A minibinder against a sorghum glutaredoxin domain

The target is a glutaredoxin domain-containing protein from Sorghum bicolor, and the binder is a miniprotein of 78 residues.

Target sequence: MDRMAKLASERAVVVFTASNCSMGDVVASLLNSLGVNAAVHDLDRDPRGQEMERELASRLGAGAGGRGSPAVPAVFVGGHLVGGTSRVMALHLAGELVPMLKSAGALWL

Starting design: SEKFIKKLKKFSYEAIEQGEDIELIAAFIFSLAKTMDKKEGKRMLKEFLEVLKEFKKSNPDEKAEKAMKEVEEEIKKQ

Predicted complex (target, then binder):
């Protein structure tokens, strides 16, 4: 099984980030404030981290059309990539983040 | 809390440096500031304003200038 796919499927919500990434910290804090304790995985601490970073940058960049998109943070819900920082901000502002988390069983109320 | 405001300030620095949409960042910061008590929310907005001022010094940017004006107006409302 692909290491990224394995890690992304371990919890209802998984955040790939880096140990020195403030954007990842805020995303995790936002999820926590909504009642979700996401699994947080630091790519810079993983021996396969550069490989996963390249894959995430490709997936996030392909969806955005911009080639400057960072690989982290990357949020997975129910094993599916939701997006990075800008997508999380947009979903939160649109009021769509909580319904998405409920649909995935990450929230009960 | 003071700890969360520090995290949000650092977040805004990093997001801007990585090329995230400044108007999206501002809207997100405004949304979070409204969930804080008024004193903390106003403080967060002032910290974000400092981030925008620093960014503008090295990167003249119409969006940054517009965001600064919007932050200043929001601070006056508080």

The binder rests its first and second helices on a largely helical surface of the target. From the first helix, F4 meets target S29, L8 meets V26, and F11 lies among M23, V26, T85 and M89. Binder K10 and E14 touch target S22, E14 with a hydrogen bond, while Q18 reaches M23 and P70. After the loop, where binder E20 touches target S86, the second helix sets L24 against S86 and M89, I25 against M89, A27 against L93, and F28 among V26, L30, M89 and H92.

Every structure and effect described here is computed, and none is measured. Each step mutates the parent sequence, meaning the best design so far, and is compared with it.

1. The E14M/S31R variant is predicted to be an equivalent binder. Methionine gives up the hydrogen bond from E14 to target S22 and leans on M23 instead. Where binder S31 only grazes the target, arginine packs against L93 and hydrogen-bonds to the backbone of H92. The gains and losses may cancel, and neither mutation is kept.

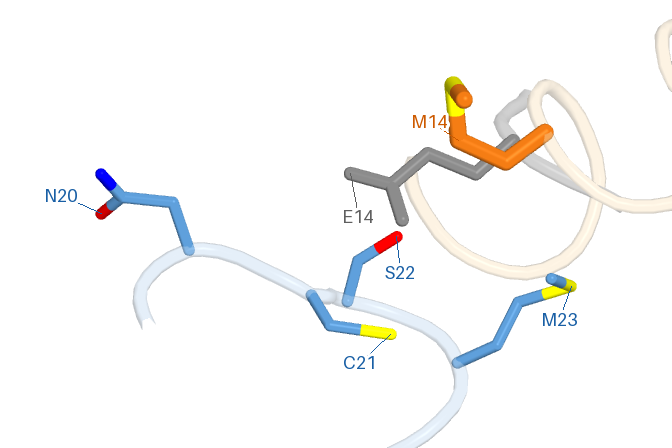
E14M beside target S22 and M23, with the old side chain in gray, the new one in orange and target residues in blue. The close-ups each come from a single predicted structure, whose polar contacts are dashed; the description keeps to bonds found in a majority of the models.

2. Carrying M36K, the binder is predicted to bind more strongly than the parent sequence. M36, in a loop, has no lasting contact with the target, whereas lysine donates a hydrogen bond to target S29. Elsewhere, binder K7 gains a salt bridge to target D25 and E20 a hydrogen bond to S86, while some packing on V26 and M89 is lost. The benefit plausibly comes from these polar links together. M36K is carried forward.

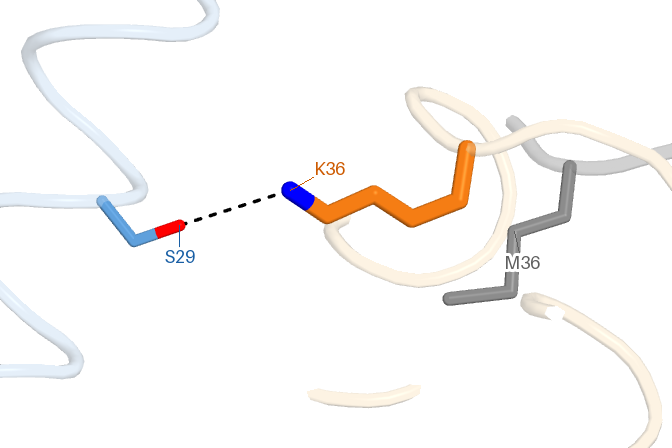
M36K beside target S29.

3. There is reason to expect that A15L makes binding stronger. Alanine scarcely reaches target M23, but leucine packs against M23, T85 and M89, apparently filling vacant space on a greasy surface. Binder F11 regains target M89 and L24 picks up L93, although Q18 loses M23. A15L joins the parent sequence.

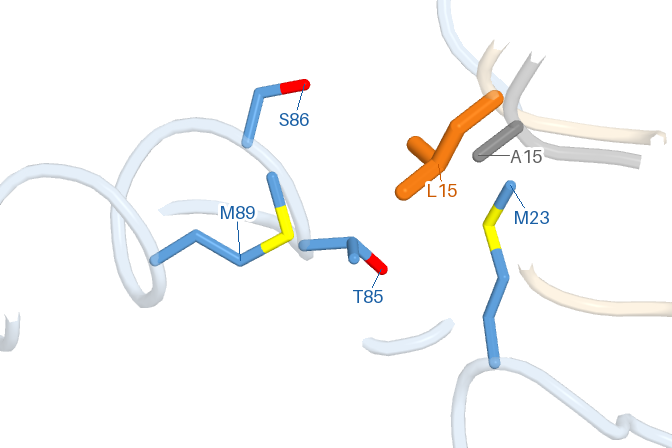
A15L among target M23, T85, S86 and M89.

4. For Q18M/A27R, the prediction is better binding. Methionine keeps the glutamine's contact with target P70 and adds M23, a natural partner for a flexible nonpolar chain. Arginine lies against target L93, as alanine does. The added packing suggests a role for M18, but neither mutation is tested alone. Both are retained.

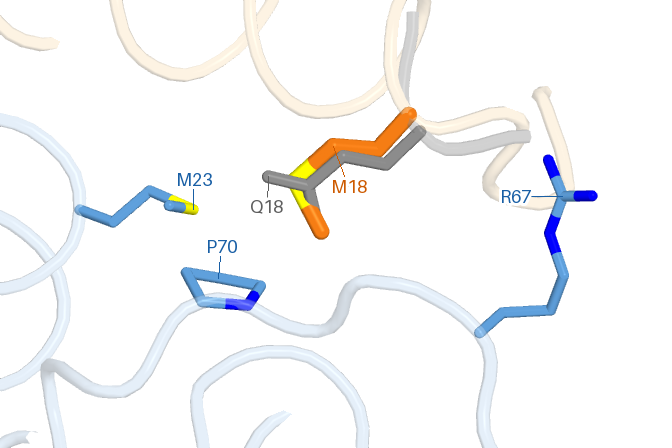
Q18M with target M23, R67 and P70.

5. L32F is predicted to be detrimental to binding. Binder L32 rests on target L30, and the larger ring extends to V26 and S29 as well. However, binder F11 loses target M89, F28 loses V26, and T35 trades its packing on S33 for a hydrogen bond. In this setting the ring may unsettle its neighbours, and the mutation is dropped.

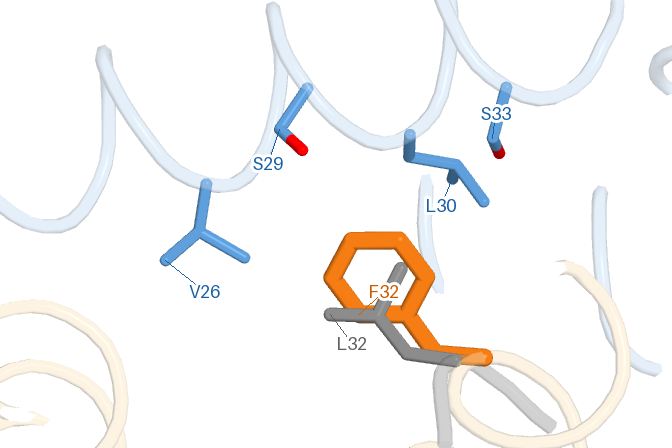
L32F facing target V26, S29, L30 and S33.

6. The K7E/L8A variant is modelled as an impaired binder. Glutamate hydrogen-bonds to target S22, but replaces the salt bridge to D25 with a pairing of like charges. Alanine hardly reaches target V26, which L8 covers in the parent sequence, and binder L32 leaves L30. Repulsion and lost packing could each contribute, so K7 and L8 both stay.

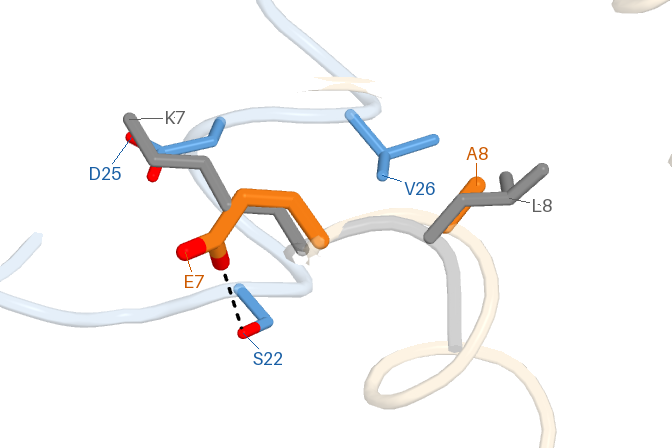
K7E/L8A opposite target S22, D25 and V26.

7. With L24F/L32F, predicted binding is about the same as for the parent sequence. F24 keeps the leucine's contacts with target M89 and L93 and adds A90. F32 again spans target V26, S29 and L30, but now binder F11 and F28 keep their partners, while L15 loses M23. Since L32F alone is unfavorable, F24 may compensate for it. The pair is not adopted.

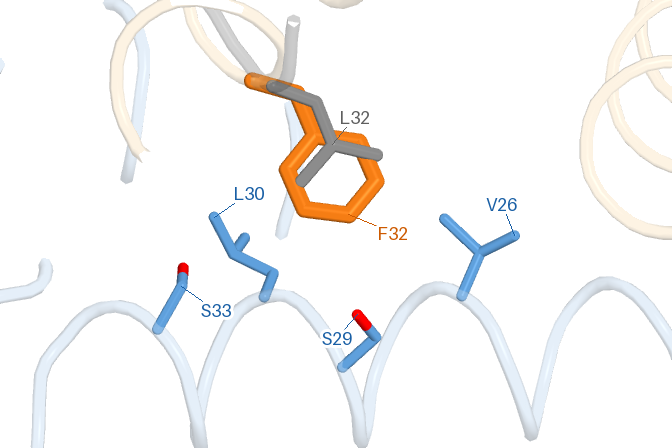
L32F, from the L24F/L32F variant, near target V26, S29, L30 and S33.

8. L15F is expected to make binding much weaker. The ring retains target M89 but shifts to S86, abandoning the leucine's contacts with M23 and T85. Binder F28 also loses target H92 and L32 loses L30, and new contacts from F11, E14 and I25 do not make up the difference. A space that suits leucine seems too tight for phenylalanine, and L15 remains.

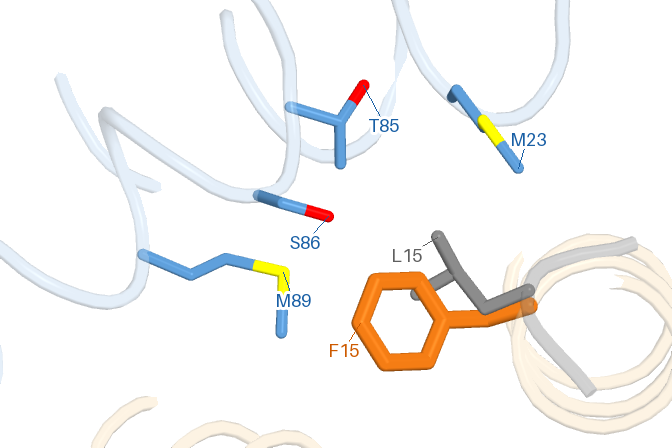
L15F with target M23, T85, S86 and M89.

9. The outlook for L32K is worse predicted binding. Lysine only brushes target S29, L30 and S33, where leucine packs on L30. Nearby, binder S31 and K36 lose their hydrogen bonds to target H92 and S29, and T35 lifts off S33. A charged side chain probably makes a poor cover for L30, and leucine is kept.

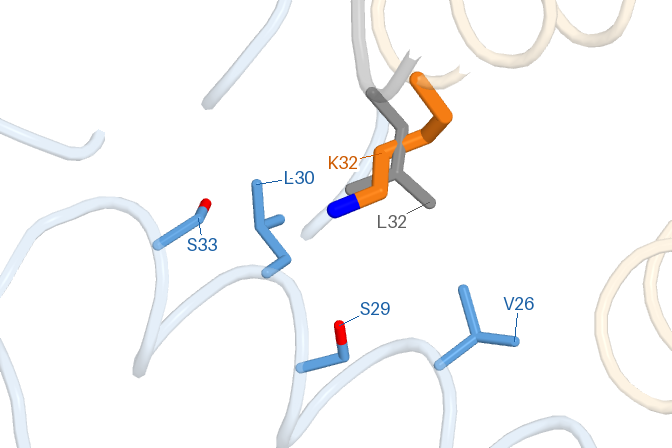
L32K near target V26, S29, L30 and S33.

10. F11M/R27H is predicted to be neutral for binding. Methionine holds target M23 and V26 but lacks the ring's contacts with T85 and M89. Histidine takes over from arginine against target L93. The contacts do not explain why the reduced packing costs so little, and the parent sequence is unchanged.

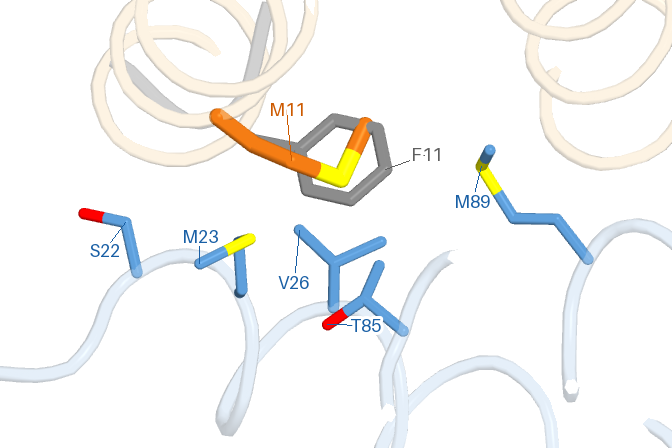
F11M among target S22, M23, V26, T85 and M89.

11. The L24I variant is computed to be an equivalent binder. Leucine packs against target M89 and L93, while isoleucine, which branches closer to the backbone, only skims them. Close packing at this position therefore seems dispensable. With nothing gained, L24 stays.

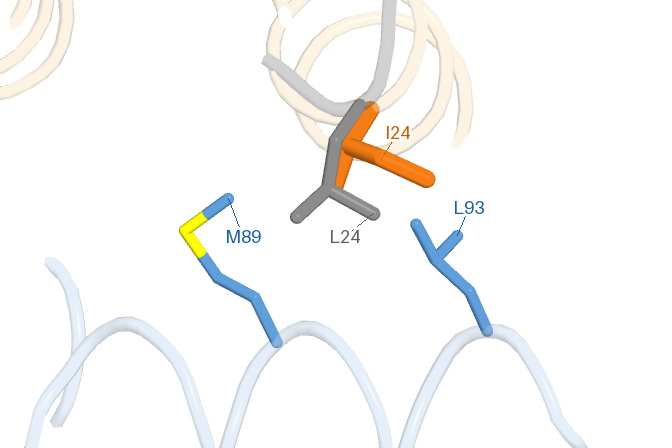
L24I beside target M89 and L93.

12. Carrying E14Y/L15I, the binder is predicted to be weaker than the parent sequence. E14 is by now only a marginal neighbour of target S22 and M23, and tyrosine finds no stable contact. Isoleucine keeps target M89 but loses M23 and T85. This hints that the shape of leucine matters at position 15, although tyrosine may share the cost. Both mutations are discarded.

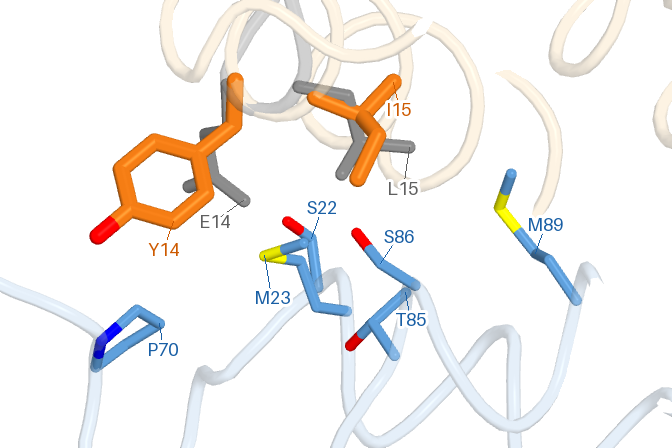
E14Y/L15I facing target S22, M23, P70, T85, S86 and M89.

13. F11Y is expected to weaken binding greatly. Tyrosine still packs on target M23 and V26, but hydrogen-bonds to T85 in place of packing against T85 and M89. Binder E14 regains its hydrogen bond to target S22. Methionine loses the same packing in step 10 without evident harm, so the likelier problem is fitting a polar hydroxyl into a mostly nonpolar site. F11 is retained.

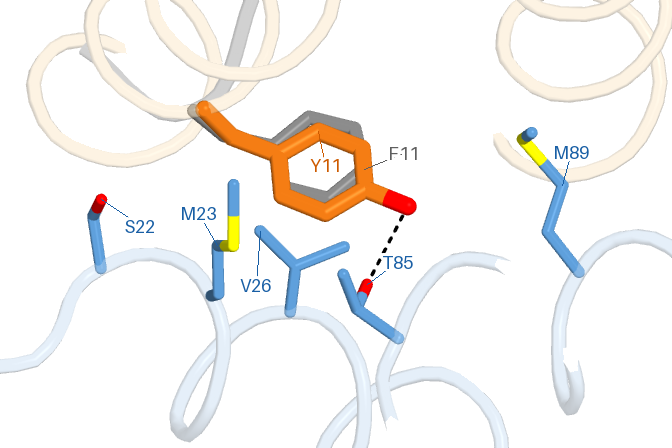
F11Y among target S22, M23, V26, T85 and M89.

14. For F28L, the prediction is much worse binding. Leucine touches target L30 and M89 but falls short of V26 and H92, and binder F11 loses M89. Binder E14 now packs on target M23 and R27 hydrogen-bonds to the backbone of L93, without rescuing the variant. The broad ring appears necessary to bridge the target's helices, and F28 stays.

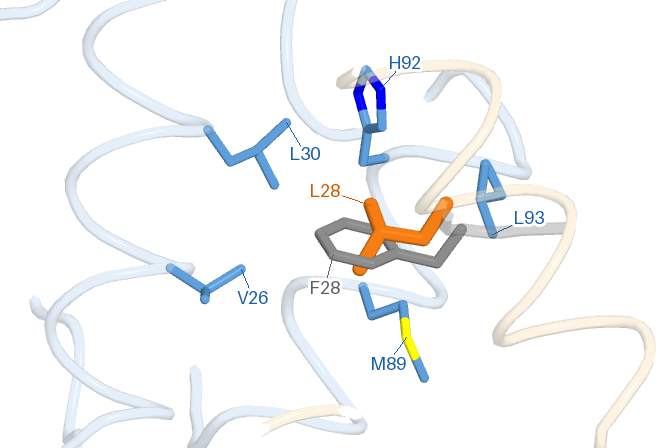
F28L among target V26, L30, M89, H92 and L93.

15. K7R is predicted to be neutral for binding. Arginine packs against target D25 and forms a salt bridge with it, just as lysine does. Either positive side chain seems to serve, and the parent sequence keeps lysine.

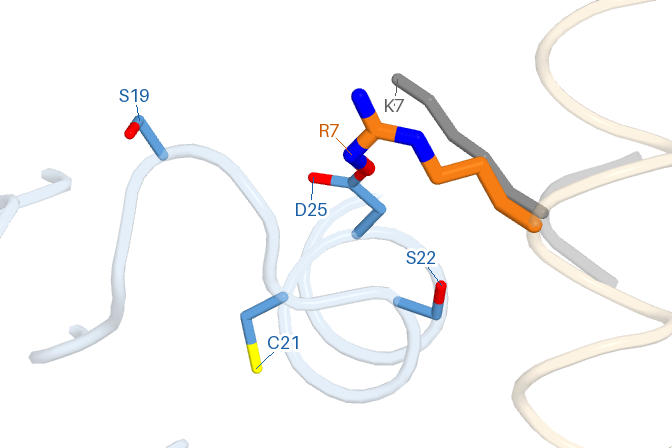
K7R near target S22 and D25.

16. The I25L/F28L variant is modelled as a severely impaired binder. I25 has no persistent target contact in the parent sequence, and leucine there merely grazes M89. L28 again misses target V26 and H92, while binder F11 loses M89 and K36 loses its hydrogen bond to S29. F28L alone is enough to cause a large drop, and I25L does not repair it. Neither is kept.

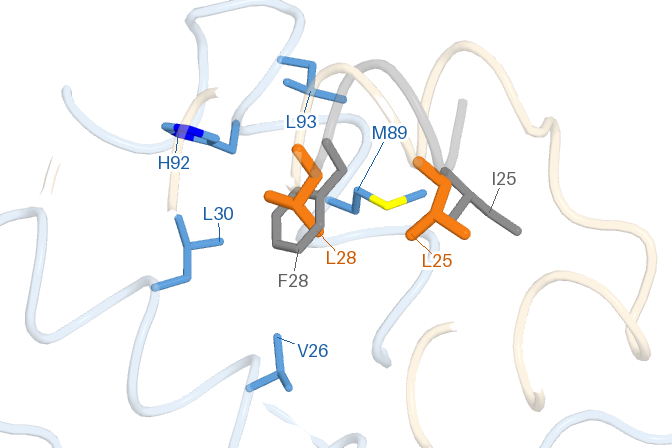
I25L/F28L with target V26, L30, M89, H92 and L93.

The best design overall is the one from step 4, carrying A15L/Q18M/A27R/M36K. It is predicted to bind far better than the starting design, and its interface is modelled with confidence.

Final design: SEKFIKKLKKFSYELIEMGEDIELIARFIFSLAKTKDKKEGKRMLKEFLEVLKEFKKSNPDEKAEKAMKEVEEEIKKQ

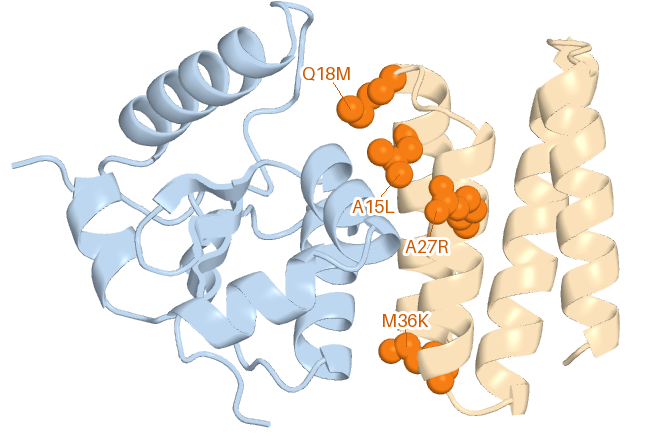
The final complex, with the target in pale blue, the binder in pale orange and the side chains that differ from the start as orange spheres.

The predictions favor a closely fitted nonpolar core over target M23, V26, L30, T85 and M89. It is carried by binder phenylalanine at 28, leucine at 15 and a nonpolar residue at 11, where phenylalanine serves and methionine appears tolerable. Leucines at 8 and 32 and methionine at 18 extend this cover. At the rim, the predictions favor lysine or arginine at 7 opposite target D25, and lysine at 36 near S29. Positions 24 and 27, against target L93, seem more permissive.

The changes to avoid, by the same predictions, are above all leucine at 28, phenylalanine at 15 and tyrosine at 11. Lysine at 32, phenylalanine there on its own, and the pairs K7E/L8A and E14Y/L15I are also disfavored.